The binding site on TsaE, a tRNA threonylcarbamoyladenosine biosynthesis protein from Candidatus Omnitrophota, poses a mixed chemical problem. An exposed strand offers backbone hydrogen bonds, but it lies among aromatic, aliphatic and charged side chains, so a partner must cover greasy surface without stranding polar groups. Nothing here rests on binding measurements; structures and effects alike are predictions.

Target sequence: MTVKTFSIDETIRVGERLASLLNKGDIIALIGDLGAGKTIFVKGLAKGLGIIEYNYVNSPTFTIIKEYNARFPLYHFDVYRLDEHSFLDTIDYKKYFYSDGITVIEWADKIKDILPEKYLEIRIENIKENERKIDFLGHGKRYMDLVKNGQWAL

Starting minibinder, 85 residues: SKVYRLEPRRLLAGDADDPGEPSLAMTFVIPADQPPTEEEKESMRARVEQLRELYGDDLVVVDETDGDEETIVTVDEFLAFIDSL

Modelled complex:
């Protein structure tokens, strides 16, 4: 499923709409180049989950995990500075990936072999100044069904 | 690699968890063989000040580098560590 956005606010709204469909334990893999809009999308997710601190969502360079502990915990990973080996050696990822929280991972392609079998993949491409292309791919039945019924993204 | 978790004091050890009260926690991983640039140090300092604004004296820094033995350091000690990198 593919969605185009034409402003930062539209990208936030797509993330916000997705958040309304998320369940505890959901895994979201965000993939895209630097500045493509991954962190803006996470801001939308946090807003949609009712996290008041969503304005503190920003792109960390050495802040690998941000935990927003609320009614629906959100675990925001940014693995830009790590490879798979370093990630496995330093991060107790199982306490997040197999928890009742929602986990969102920026640069998730860097740890592809560590990701659970079932997750939602989101690719964000910068088309031009204010235009983004957002591609959704479900891994496993739940996420495939979510993508198949893509009216929420419009 | 050095691993630090910054969180409000009420989250320490899990003894008095209140799942109904929102909080923000951050984990920093600083690889030994990839020291941060000056821009990256400034970004880390900004994140620490963001948490200090939220939590003031309730902000704690947990050194998790040795996963079996966690130690508490002060925010000022952590900032000095960042400056030394």
């Amino acid at each position: 499923m593919t969605v185009k956005t034409f402003s930062i606010d539209e990208t936030i709204r797509v993330g916000e709409r997705l958040a309304s469909l998320l369940n505890k334990g959901d895994i979201i893999a965000l993939i895209g180049d630097l500045g493509a809009g991954k962190t803006i999308f996470v801001k939308g997710l946090a807003k949609g989950l009712g996290i008041i601190e969503y304005n503190y969502v920003n792109s960390p360079t050495f802040t690998i995990i941000k935990e927003y502990n609320a009614r629906f915990p959100l675990y925001h990973f940014d693995v830009y500075r790590l490879d798979e080996h370093s990630f496995l050696d330093t991060i107790d990822y199982k306490k997040y990936f197999y928890s009742d929280g929602i986990t969102v991972i920026e640069w998730a392609d860097k740890i592809k072999d560590i990701l659970p079998e079932k997750y939602l993949e989101i690719r964000i491409e910068n088309i031009k100044e204010n235009e983004r292309k957002i591609d959704f791919l479900g891994h496993g039945k739940r996420y495939m069904d979510l993508v198949k019924n893509g009216q929420w993204a419009l | 690699s050095k691993v630090y978790r910054l969180e409000p004091r009420r989250l320490l050890a899990g003894d008095a968890d209140d799942p109904g009260e929102p909080s923000l926690a951050m984990t920093f991983v600083i690889p030994a063989d990839q020291p941060p640039t000056e821009e990256e140090k400034e970004s880390m300092r900004a994140r620490v000040e963001q948490l200090r604004e939220l939590y003031g004296d309730d902000l704690v820094v947990v050194d998790e580098t040795d996963g079996d033995e966690e130690t508490i350091v002060t925010v000022d000690e952590f900032l000095a560590f960042i400056d030394s990198l």

The binder's second strand initially pairs with the target backbone between F62 and E67, while its first helix lies against target F62, N58 and Y56. Each variant is built on the best design so far, the reference, and compared with it. All replacements are in the binder.

## Variant 1: positions 36 and 50

Together, P36->Y and Q50->G are predicted to be strongly affinity-reducing. In the reference, the loop proline rests on target F62 and the helical glutamine on target Y56; the variant cannot be placed reliably. Tyrosine may crowd the loop and glycine may loosen the helix, but the effects cannot be separated.

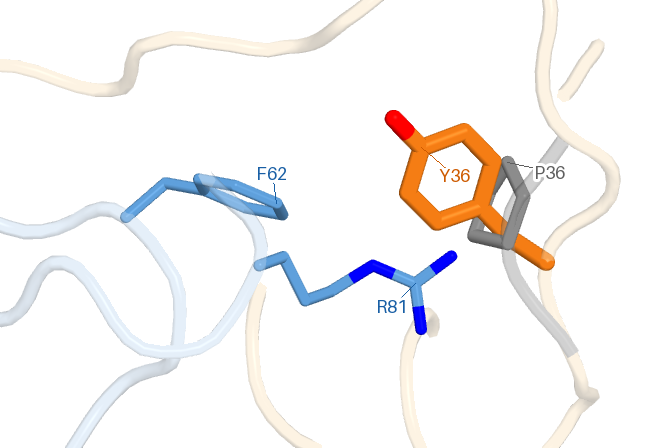
P36->Y beside target F62 and R81, with the old side chain gray, the new one orange and target residues blue. Here and below, any dashes link polar atoms that lie close in one sampled model; only those that persist from model to model count as bonds in the text.

## Variant 2: positions 17, 29, 40 and 47

Given D17->A, V29->N, E40->M and R47->H, the variant is expected to surpass the reference in binding. On the strand, N29 moves its backbone pairing from target F62 to T63, and binder M26 and F28 settle onto target I64. In the helix, M40 trades a salt bridge with target R81 for packing, while H47 hydrogen-bonds to target K66, where arginine brought a like charge close. Loop residue A17 only grazes target N69.

Relieved repulsion and a reseated strand are both plausible causes. All four replacements carry forward.

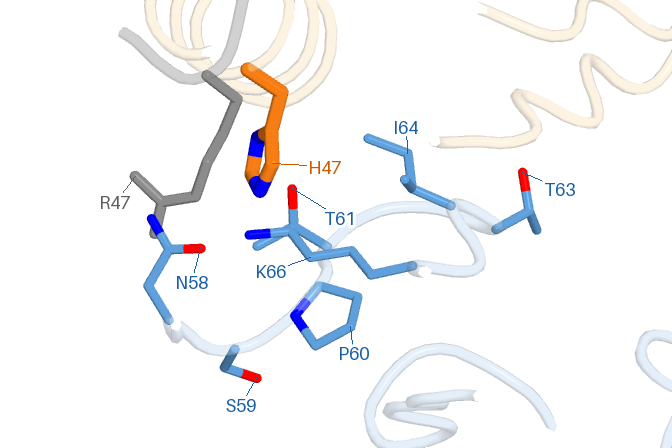
R47->H among target N58, S59, I64 and K66.

## Variant 3: positions 27 and 40

In the variant with T27->D and M40->A, predicted recognition is far poorer. Binder T27 ordinarily pairs with target I65 and M40 covers target F62, but no dependable complex now emerges. Aspartate suits strands poorly, and alanine offers little packing surface; either could be responsible.

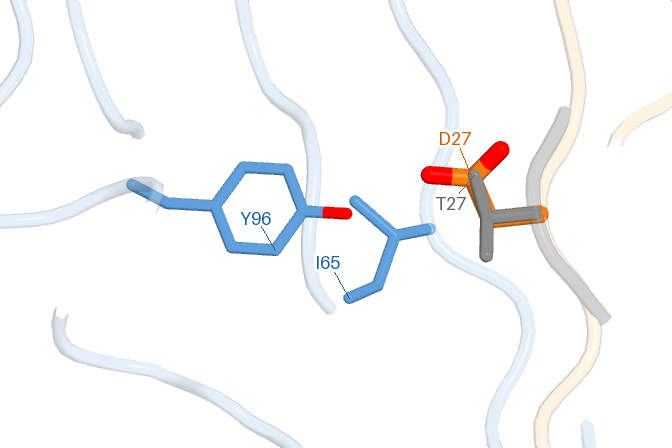
T27->D near target I65 and Y96, with the variant laid onto the reference pose.

## Variant 4: positions 16 and 25

The pair A16->E and A25->S is computed to be affinity-enhancing. Loop position 16 has no persistent contact before or after, and strand position 25 keeps its backbone bond to target E67. Binder H47 gains a hydrogen bond to the backbone of target S59, but the local contacts do not explain the improvement. Both replacements are kept.

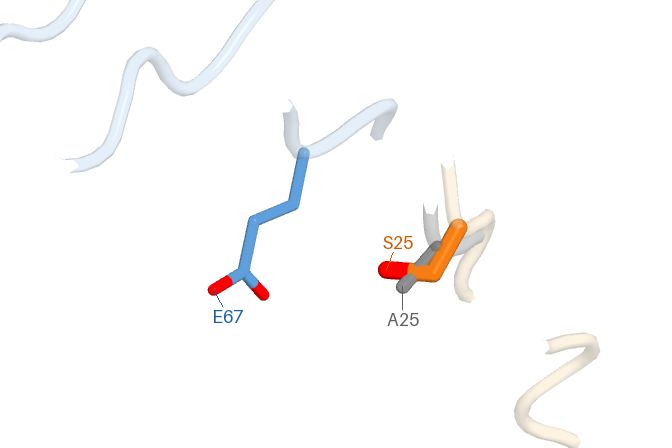
A25->S opposite target E67.

## Variant 5: positions 21 and 26

With E21->S and M26->I, binding is expected to fall far short of the reference. Loop residue E21 merely brushes target I52, whereas M26 lies across target I64 and K66. The variant has no well-defined placement. I suspect the branched isoleucine fits where methionine does only with difficulty, though it is not tested alone.

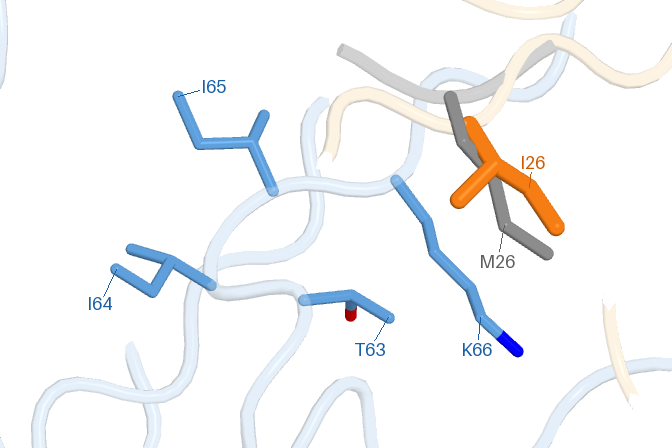
M26->I beside target I64 and K66.

## Variant 6: position 25

In the S25->T variant, modelled recognition is essentially intact. The backbone bond to target E67 persists, suggesting room for the extra methyl group. Binder S23 gains a hydrogen bond to target E53, while binder P22 leaves target I52. The reference keeps serine.

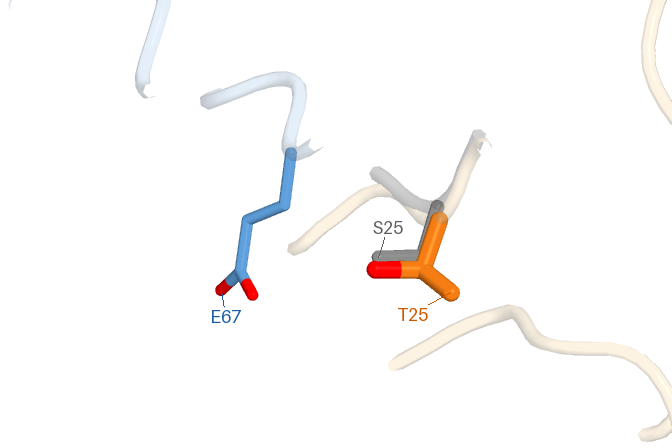
S25->T opposite target E67.

## Variant 7: positions 21, 25, 28 and 29

The set E21->A, S25->T, F28->Y and N29->L is predicted to reduce affinity sharply. The first two keep their contacts. Y28, however, moves from target I64 to F62 and T63, and L29 exchanges hydrogen bonds with target T63 for packing against target I64, L82 and T90. Added hydrophobic contact apparently cannot compensate for disturbing the strand.

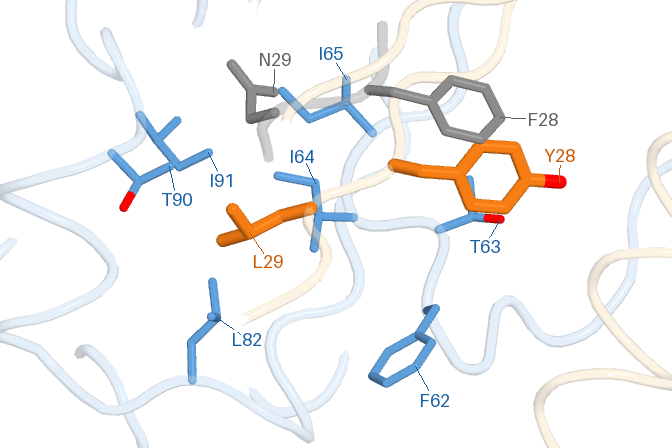
N29->L and F28->Y among target F62, T63, I64, L82 and T90.

## Variant 8: positions 18, 40, 47 and 69

Given D18->A, M40->E, H47->Q and E69->D, the variant is expected to bind much more weakly. The two loop positions stay clear of the target. E40 recovers the salt bridge to target R81, while Q47 bonds to target T63 and K66 but loses S59 and I64. Binder M26 and F28 slip from target I64 back to T63, and this return toward the starting arrangement may outweigh the salt bridge.

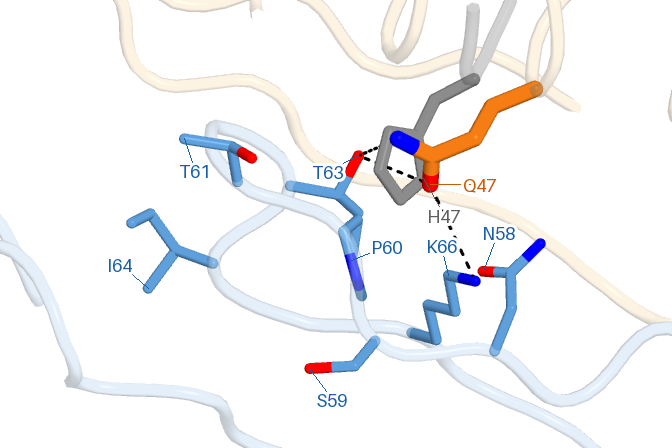
H47->Q among target S59, T63, I64 and K66.

## Variant 9: positions 22, 23, 25 and 28

With P22->Y, S23->K, S25->R and F28->K, computed recognition is much poorer. The pairing slides by two residues: K23 now faces target E67, and R25 pairs with target I65 while forming a salt bridge to E67. Y22 moves onto target K66 and Y68, K28 gives up target I64, and binder L24 loses target E53 and Y68. The new contacts seem a poor exchange for the old register.

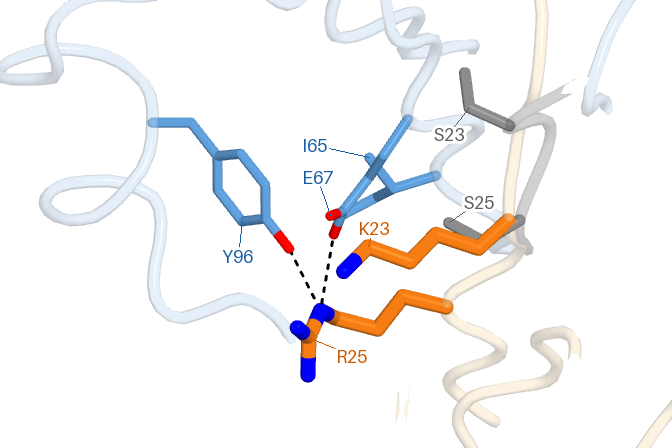
S25->R and S23->K near target I65, E67 and Y96, with the old binder laid onto the new pose.

## Variant 10: position 22

P22->I is modelled as strongly affinity-reducing. Isoleucine still touches target I52 but not E53, and binder S23 and L24 both lose their backbone hydrogen bonds to that glutamate. Proline's constrained ring probably shapes the loop to present those groups.

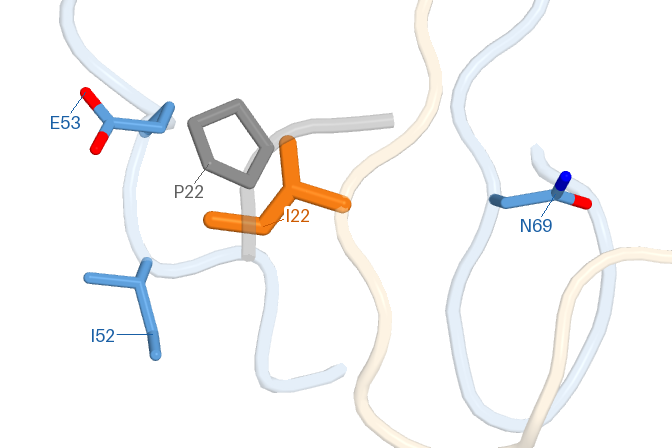
P22->I near target I52, E53 and N69.

## Variant 11: position 24

Given L24->H, expected binding falls well below the reference. Leucine sits just before the strand, nestled among target E53, K66 and Y68; with histidine, no convincing complex forms. A flat, polar ring presumably fills this niche less well than an aliphatic group.

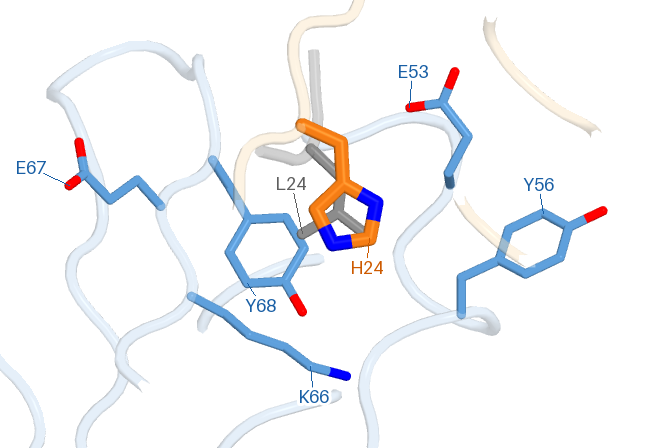
L24->H among target E53, K66 and Y68.

## Variant 12: position 26

In the M26->Q variant, predicted recognition is far poorer, and the binding mode becomes uncertain. Glutamine has roughly methionine's reach, so polarity is the likely problem: target I64 and the hydrocarbon stem of K66 offer an amide little in return for shedding water.

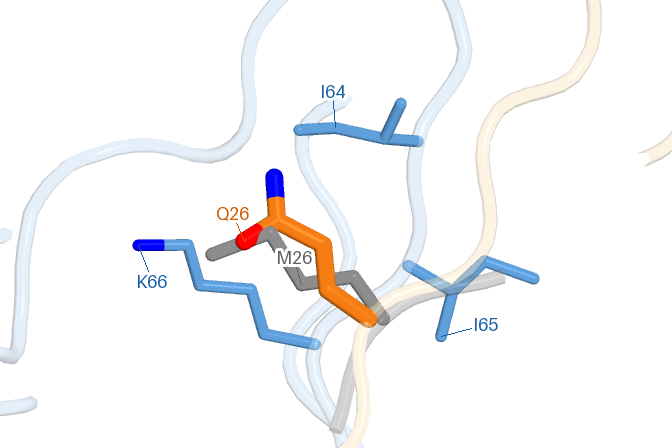
M26->Q beside target I64, I65 and K66.

## Variant 13: positions 27 and 53

T27->F with E53->D is predicted to lower affinity greatly. In the reference, T27 pairs with target I65, while the binder's helical E53 only skims target Y56. The variant finds no reliable position. Losing a strand-favoring threonine is the likelier cause, but that remains an inference.

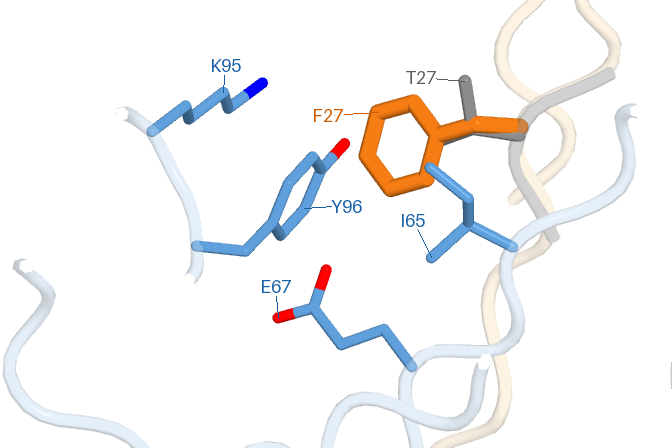
T27->F near target I65, E67, K95 and Y96.

## Variant 14: position 43

With S43->R, the variant is expected to trail the reference in binding by a wide margin. The helical serine hydrogen-bonds to target T61, whereas arginine just leans against it. Farther away, binder S23 loses its backbone bond to target E53, suggesting that the long side chain unsettles the whole fit.

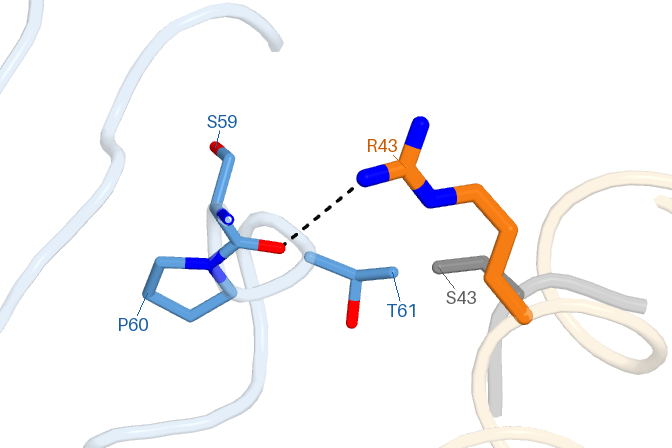
S43->R beside target S59, P60 and T61.

## Variant 15: positions 27, 34, 47 and 53

With T27->L, Q34->A, H47->F and E53->D, modelled recognition is much worse, and no trustworthy pose results. Phenylalanine cannot reproduce histidine's hydrogen bonds to target S59 and K66, and the threonine opposite target I65 is gone again. Binder positions 34 and 53 have little or no contact to lose, but no single replacement can be blamed.

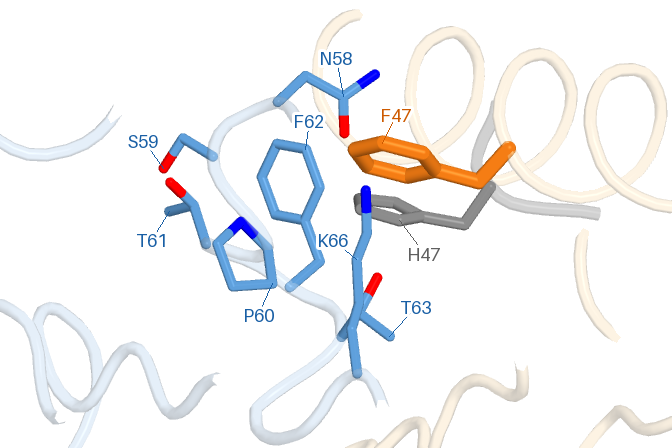
H47->F among target S59, T61, T63 and K66.

## Variant 16: position 23

S23->R is computed to be strongly affinity-reducing. Arginine keeps the backbone bond to target E53 and still touches target N69, but loses serine's hydrogen bond to the N69 backbone. Binder P22 also leaves target I52, a loss tolerated in variant 6, so the missing hydroxyl is the better explanation.

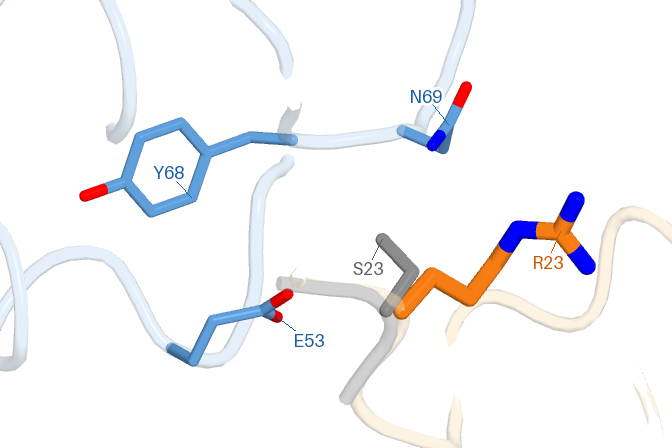
S23->R near target E53, Y68 and N69.

## Variant 17: position 7

Given E7->I, the variant is expected to bind better than the reference. Neither side chain makes a lasting target contact from the first strand. Binder S23 gains a hydrogen bond to target E53, but it does so in variant 6 without net benefit. Isoleucine may stabilize the binder's own sheet; the contacts leave this open. The replacement is kept.

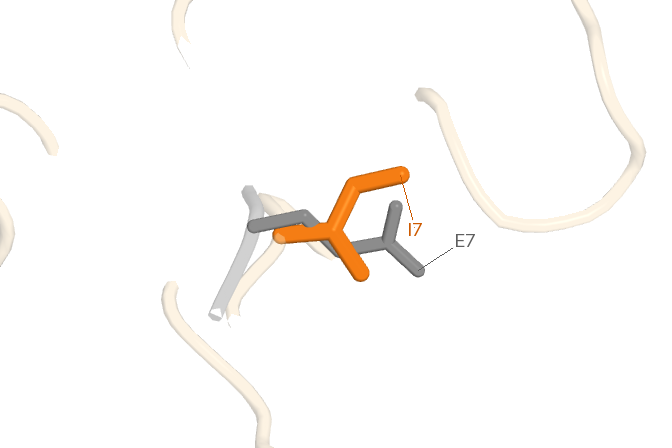
E7->I, with no target residue close enough to draw.

## What the target wants

Variant 17 is the best overall, with predicted binding far better than at the start. It carries E7->I, A16->E, D17->A, A25->S, V29->N, E40->M and R47->H.

Final sequence: SKVYRLIPRRLLAGDEADPGEPSLSMTFNIPADQPPTEEMKESMRAHVEQLRELYGDDLVVVDETDGDEETIVTVDEFLAFIDSL

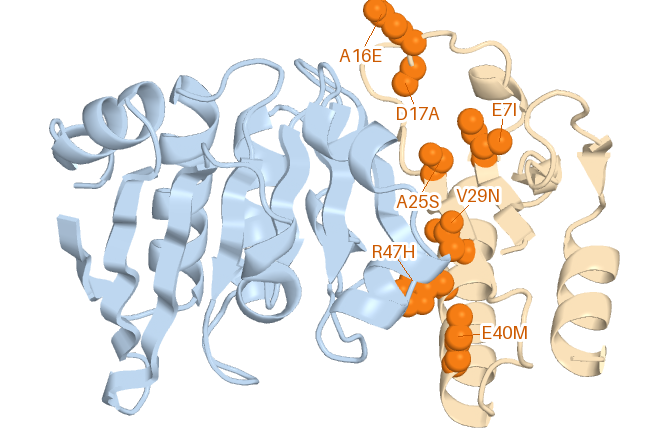
The final complex, with the target pale blue, the binder pale orange and side chains that differ from the start as orange spheres.

The predictions favor a strand whose positions 25, 27 and 29 pair with target E67, I65 and T63. Serine or threonine serves at 25, and flexible, nonpolar methionine at 26 covers target I64 and K66. Binder T27, F28 and N29 also appear preferred, though only from combined replacements. The preceding loop does best with rigid P22, small, hydrogen-bonding S23 and aliphatic L24, which engage target E53, Y68 and N69.

On the helix, the favored design places M40 against target F62, a small hydroxyl at 43 beside target T61, and histidine at 47 against target S59 and I64. Binder Q50 and L54 cover target Y56, while binder E39 and R5 form salt bridges with target R81 and E67, respectively.

The predictions disfavor polar replacements at 24 and 26, arginine in place of the serines at 23 and 43, loss of proline at 22, and new contacts bought at the cost of strand register.